Researcher: The target is an exosome protein from the TACK group, with this sequence: MIGKIFPVSVKIAVHVHATEDEKKVLQAIKNVLPREMSIKFSRFVYSGYYGNPIIRFEGTVNKAAHAKKIFEHIMKHIGGITYPGWIVERFDSKQNSLYVRLDKQAAYLGEIKLGWGDDIIHLIFKFPGYLKLDGEMLEKFIKEMKKKSEEL

The starting minibinder is: MKKLIQRRELLDKDNKVVLTIDAYLENGKISYYAKIKKGNKVSYIQVSKEKAIELMKKADELLLQ

Structure prediction before any mutation:
Amino acid sequence: MIGKIFPVSVKIAVHVHATEDEKKVLQAIKNVLPREMSIKFSRFVYSGYYGNPIIRFEGTVNKAAHAKKIFEHIMKHIGGITYPGWIVERFDSKQNSLYVRLDKQAAYLGEIKLGWGDDIIHLIFKFPGYLKLDGEMLEKFIKEMKKKSEEL
Amino acid sequence: MKKLIQRRELLDKDNKVVLTIDAYLENGKISYYAKIKKGNKVSYIQVSKEKAIELMKKADELLLQ
Repeated sequence: MIGKIFPVSVKIAVHVHATEDEKKVLQAIKNVLPREMSIKFSRFVYSGYYGNPIIRFEGTVNKAAHAKKIFEHIMKHIGGITYPGWIVERFDSKQNSLYVRLDKQAAYLGEIKLGWGDDIIHLIFKFPGYLKLDGEMLEKFIKEMKKKSEEL
Repeated sequence: MKKLIQRRELLDKDNKVVLTIDAYLENGKISYYAKIKKGNKVSYIQVSKEKAIELMKKADELLLQ
């Protein structure tokens, strides 16, 4: 089945560490998005345990066409350390969501790479509830989508 | 004495602040403040919980993209 397994929304979130330049963090997010796509964010400030501020940017894309473009862009360009099953590991069938964590420093340099730890850009792709989707189905679709992007 | 629990700033596409909603802990209760630009005038005022919820919903609606 050439199923169209595209998300209907994506939440983008990033923590700003105390030593980071917020403008550079916003640029890192922009660098992992399609070039002409501009997304509005909320900037959250929380008081930390010792009164130090904790800063977080959050944006949600609820238009399916925009979520699809972001998903396609990221999956076609994601490189670095990818391995068989990485999509399956990050798909939550209860939430019908794919949790992608991108290396924030690589993103600032214009690269889309999986990241680990706390220095990451979070993307949560939500898929339609009527799809009885599992991680293996999604992985297969993403591989086929990447193959098509590499062809004439 | 009040302690900031959360500040939410809505940013436009140029990363300029267009809406601020603050929640403070004051004397065991949560108080809400909003910073709203009307024309050239910027006001930072205490608002009701109901108004703060309305403004948070407005921020969510403006982020529909």

Modeller: All structures and binding effects here come from computation, not measurement.

Researcher: What do R8I, E9A and L10Q do to the starting binder?

Modeller: Predicted binding is far weaker. Originally, binder R8 hydrogen-bonds to target S42 and lies against S42 and F44, while binder E9 forms a salt bridge with target R43. Binder L10 hardly touches the target. Isoleucine and alanine cannot supply those polar side-chain contacts, but the variant has no reliable pose, and no single mutation can be blamed.

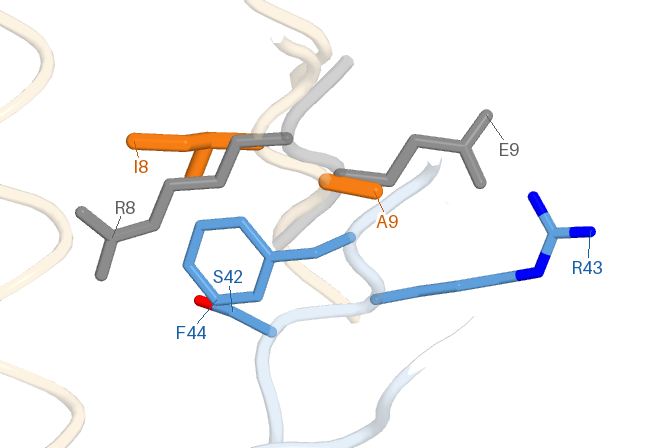
E9A and R8I overlaid on the earlier pose near target S42, R43 and F44, with old side chains gray, new ones orange and target residues blue. Throughout, dashed lines are the polar contacts of just the one model drawn; the discussion ignores those that don't recur across predictions.

Researcher: What about R8F with L11D and K13L?

Modeller: This variant is predicted to bind much worse, and its placement is uncertain. Besides replacing R8, it changes binder L11, which rests against target F41, R43 and F57, and binder K13, which meets target K40. A charged aspartate probably suits those aromatic rings poorly, though its effect is not isolated.

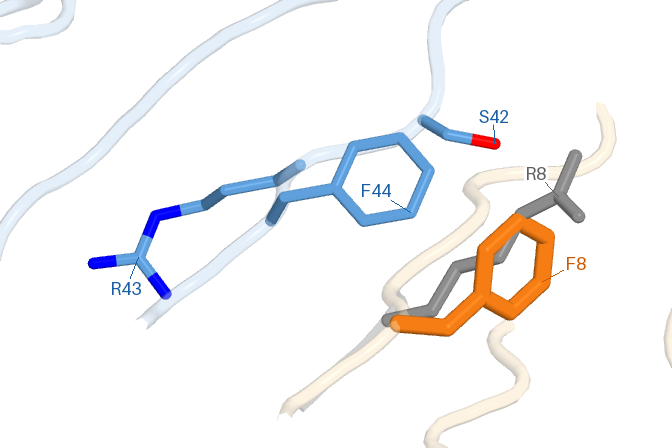
R8F overlaid on the earlier pose, with target S42, R43 and F44.

Researcher: And R7K, D12Q and Q65L together?

Modeller: Predicted binding is again far weaker, with no dependable pose. In the starting binder, R7 pairs its backbone with target V45, and D12 grazes target K40. Binder Q65 sits against target I39, K40 and V61 and hydrogen-bonds to the backbone of K40 and T60. Leucine lacks the amide for those bonds, which may contribute.

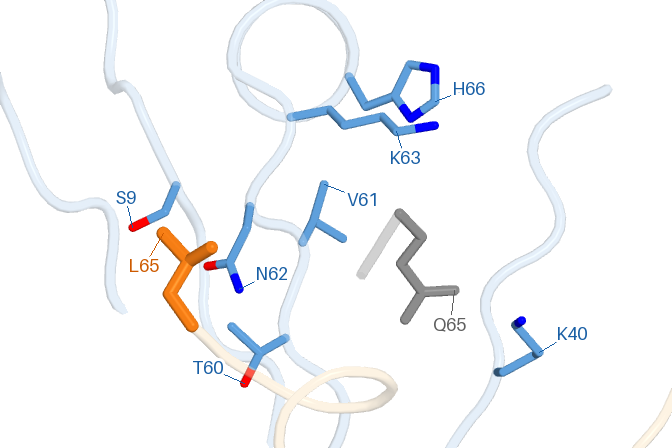
Q65L overlaid on the earlier pose, with target residues including K40, T60 and V61.

Researcher: What does R8M do alone?

Modeller: It makes predicted binding much weaker, and the binder cannot be placed with confidence. Methionine is long and flexible like arginine, but lacks its charged, hydrogen-bonding tip. That suggests a greasy chain alone is not enough beside target S42 and F44.

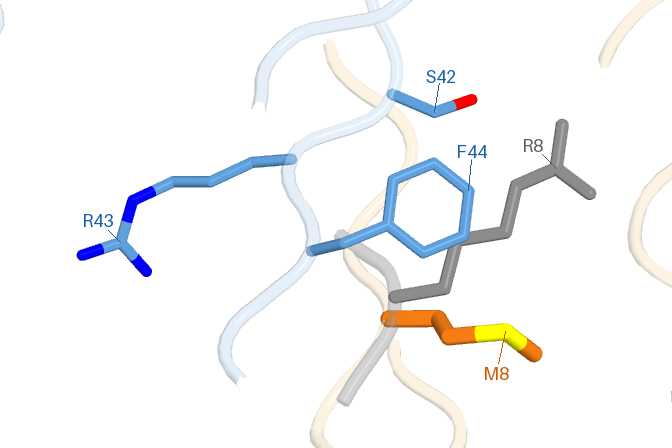
R8M beside target S42, R43 and F44.

Researcher: How does R8W compare with the starting design?

Modeller: It too is predicted to bind far worse, without a trustworthy pose. Tryptophan could in principle lie against target F44, but its rigid ring may be unable to reproduce the way arginine reaches both that residue and S42.

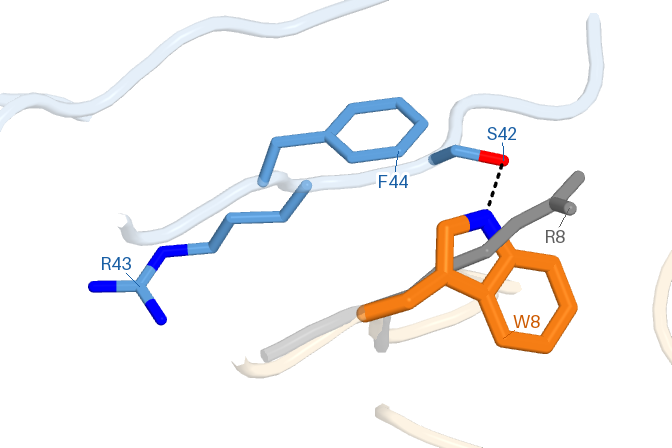
R8W beside target S42, R43 and F44.

Researcher: What happens with I5L, in the same binder strand?

Modeller: Predicted binding is stronger, so this becomes the best design so far. Isoleucine and leucine both only brush target V45, Y46 and S47, so the contacts do not explain the gain.

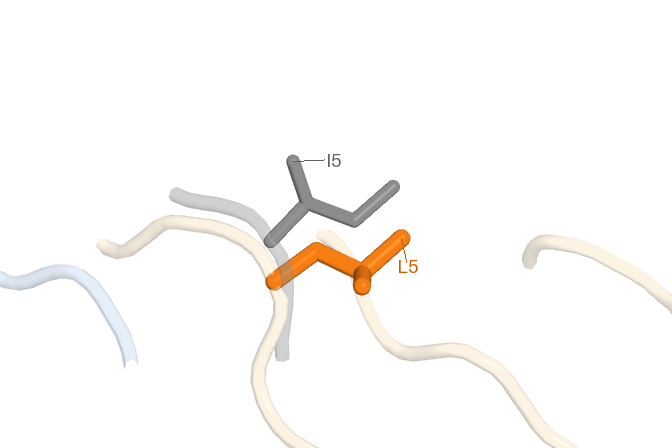
I5L, with no target residue close enough to be drawn.

Researcher: With I5L carried forward, what do R7M, L63Y and Q65Y do?

Modeller: The variant is predicted to bind much worse. Beforehand, binder R7 lies against target V45, while L63, in the binder's helix, and Q65, at its tip, both contact target K40. The bulky tyrosines might crowd that area, but there is no reliable pose to show it, and R7M could also contribute.

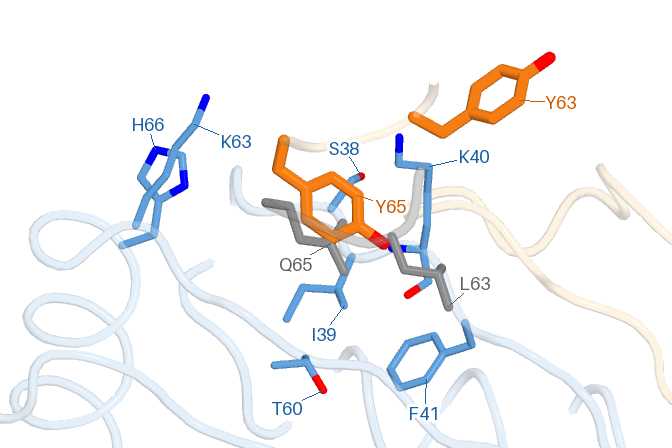
Q65Y and L63Y overlaid on the earlier pose, with target residues including I39, K40, F41 and T60.

Researcher: And the combination of L4M, R8L and Q65M?

Modeller: Predicted binding is far weaker, and no convincing pose emerges. Binder L4 bonds to target S47 through its backbone, which methionine could also do. The other mutations remove the polar groups that bond to target S42, K40 and T60, a plausible cost that cannot be divided between them.

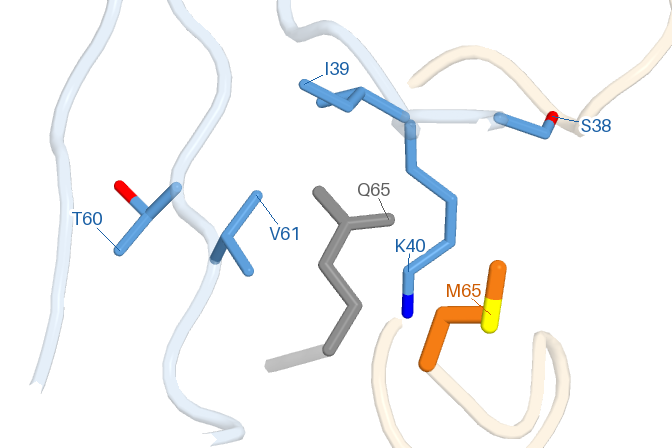
Q65M near target S38, I39, K40, T60 and V61.

Researcher: What about D12E, in the loop after the binder's first strand?

Modeller: It is predicted to bind far worse. Glutamate keeps the charge and adds just one methylene, and either residue only grazes target K40. The contacts leave this large loss unexplained.

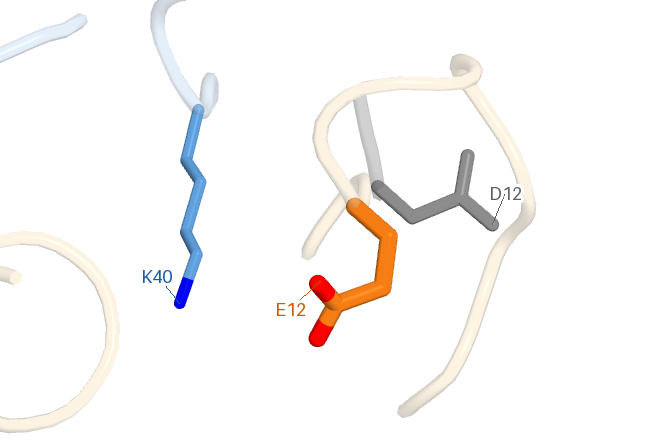
D12E near target K40.

Researcher: How does L64Q fare, at the end of the binder's helix?

Modeller: Predicted binding is stronger, and L64Q joins I5L in the best design so far. Leucine rests against target N62, whereas glutamine scarcely reaches it, so added contact is not the explanation. A polar side chain may simply suit this position better.

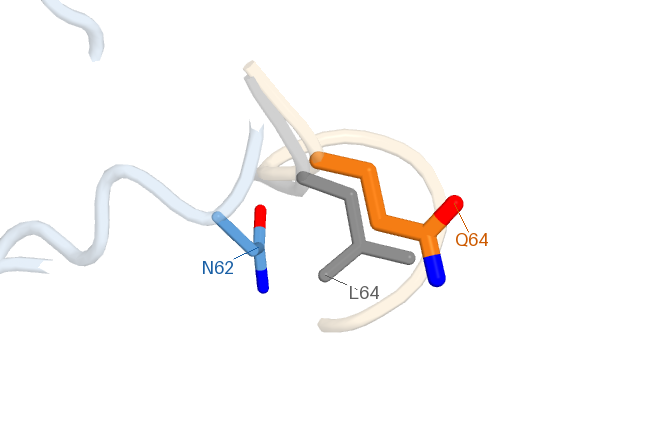
L64Q near target N62.

Researcher: From there, what do L5M, E9L and L63E give?

Modeller: Much weaker predicted binding, with the binder's placement unresolved. Binder L5 has little target contact to lose, but E9L removes the charge that pairs with target R43, and L63E puts a charge where leucine meets target K40 and F41. Their separate effects are unknown.

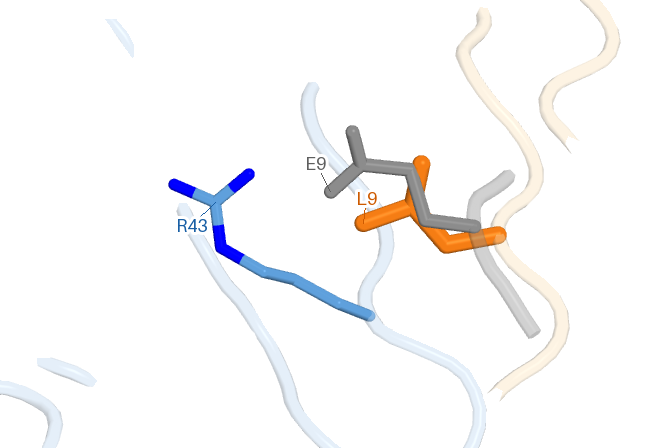
E9L overlaid on the earlier pose, with target R43.

Researcher: What about L63Q alone?

Modeller: This variant is predicted to bind better and becomes the best design so far. Glutamine keeps leucine's packing against target K40 and F41, and adds hydrogen bonds to target S42 and the backbone of K40 and E58. Its neutral amide can both donate and accept, which probably suits these polar groups.

Other contacts shift too. Binder Q64 now meets target N62 and bonds to the backbone of T60 and N62. Binder L11 loses its contact with target R43, and binder Q65 loses its packing against target I39 and its bond to the K40 backbone.

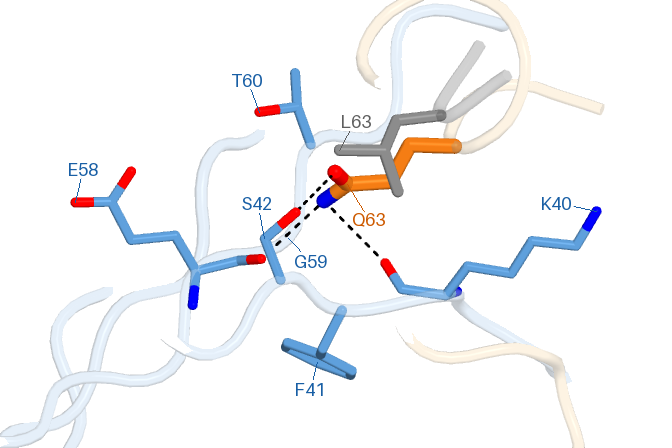
L63Q among target K40, F41, S42, E58, G59 and T60.

Researcher: Keeping I5L, L63Q and L64Q, what happens with L4N, L10K and L11Q?

Modeller: Predicted binding is far weaker, and the pose is uncertain. Before the change, binder L4 lies against target V45 and binder L11 against target F41 and F57, while binder L10 makes only glancing contact. Making them all polar probably sacrifices hydrophobic packing, and might also unsettle the binder's own fold.

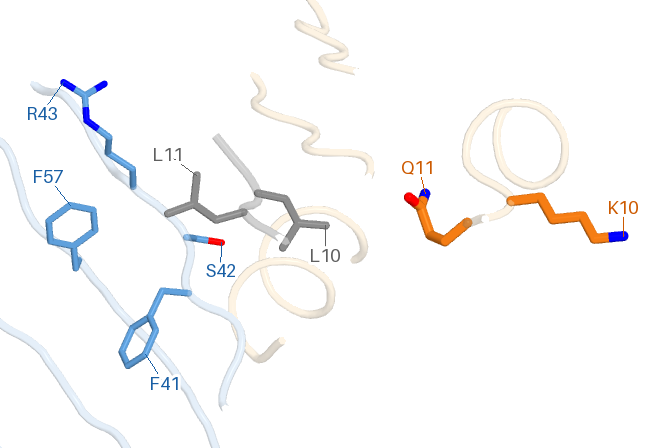
L11Q and L10K overlaid on the earlier pose, with target F41, S42, R43 and F57.

Researcher: What does E9Q do?

Modeller: It is predicted to bind worse. The backbone pairing with target R43 survives, but the salt bridge becomes a neutral hydrogen bond. Since glutamine and glutamate are nearly the same size, the negative charge appears to be what helps here.

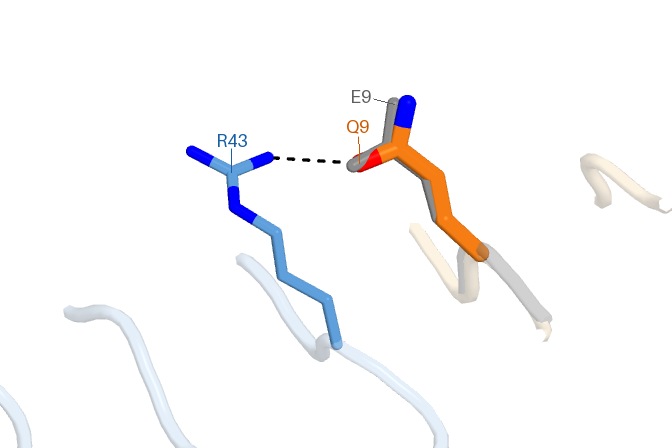
E9Q beside target R43.

Researcher: And Q6N?

Modeller: Predicted binding is weaker. Binder Q6 lies across target F44 and Y46, whereas asparagine, a methylene shorter, reaches only Y46. This position seems to need enough length to span both rings.

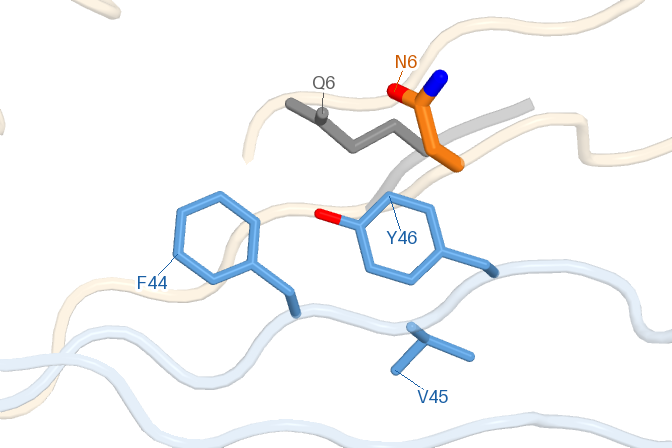
Q6N beside target F44, V45 and Y46.

Researcher: How does R8Q turn out?

Modeller: The variant is predicted to bind much worse. Glutamine still hydrogen-bonds to target S42 and touches F44, but no longer packs against S42. Elsewhere, binder L4 loses contact with target V45, and binder L62 loses its backbone bond to target K40. A hydrogen bond alone therefore seems insufficient. Arginine's reach, shape and charge together may help seat the binder.

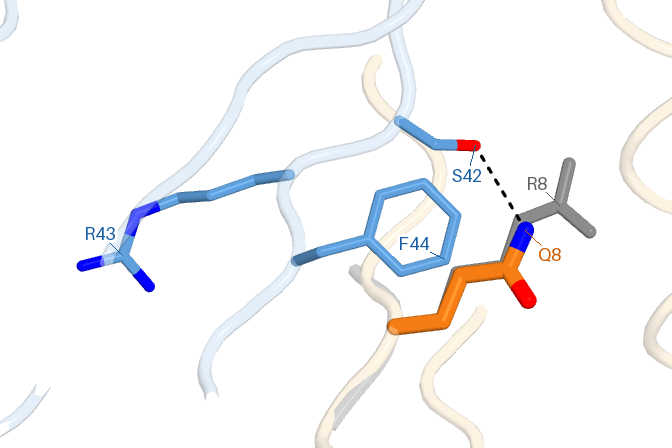
R8Q beside target S42, R43 and F44.

Researcher: What about Q6K, N15D and M56Q together?

Modeller: Predicted binding is stronger, and all three mutations are kept. Binder K6 spans target F44 and Y46 as glutamine does, consistent with a need for length. In the binder's loop, D15 keeps asparagine's contact with target L26 and adds a salt bridge to target K30. Binder position 56, in the helix, has no steady target contact before or after. The salt bridge is a plausible contributor, but no variant isolates it.

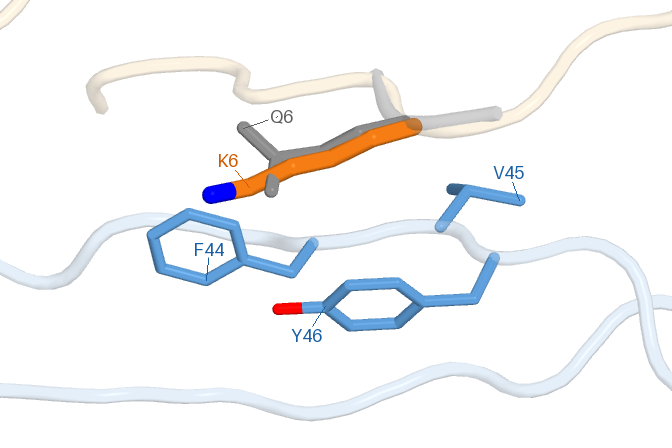
Q6K beside target F44, V45 and Y46.

Researcher: Which design is best overall?

Modeller: The one carrying I5L, Q6K, N15D, M56Q, L63Q and L64Q. It is predicted to bind far better than the start, and its interface is modelled with confidence. Its sequence is: MKKLLKRRELLDKDDKVVLTIDAYLENGKISYYAKIKKGNKVSYIQVSKEKAIELQKKADELQQQ

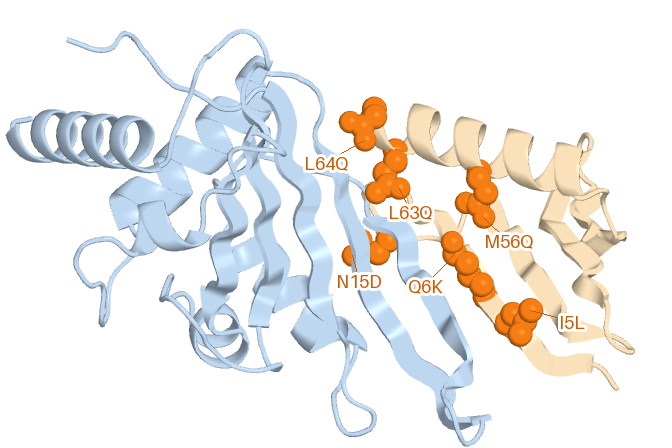
The final complex, with the target pale blue, the binder pale orange and side chains that differ from the start as orange spheres.

Researcher: So what does this target want from a binder?

Modeller: The predictions favor a strand that pairs with the target's strand, through backbone bonds from binder R7, E9 and L11 to target V45, R43 and F41 respectively. Along that binder strand, they favor a long side chain at 6 across target F44 and Y46, arginine at 8 against target S42 and F44, and a negative charge at 9 facing target R43. Binder leucines 4 and 11 supply hydrophobic packing, though neither is changed alone.

In the binder's helix, the predictions favor glutamine at 63, which both packs and hydrogen-bonds around target K40, and glutamine at 64. Leucine at binder position 5 helps for unclear reasons, and aspartate at 15, facing target K30, may help too.

They argue against replacing binder R8, shortening position 6, neutralizing E9 or lengthening D12 to glutamate. Polar replacements for binder L11 and hydrophobic or aromatic ones for Q65 also look unfavorable, although that evidence comes only from combined mutations.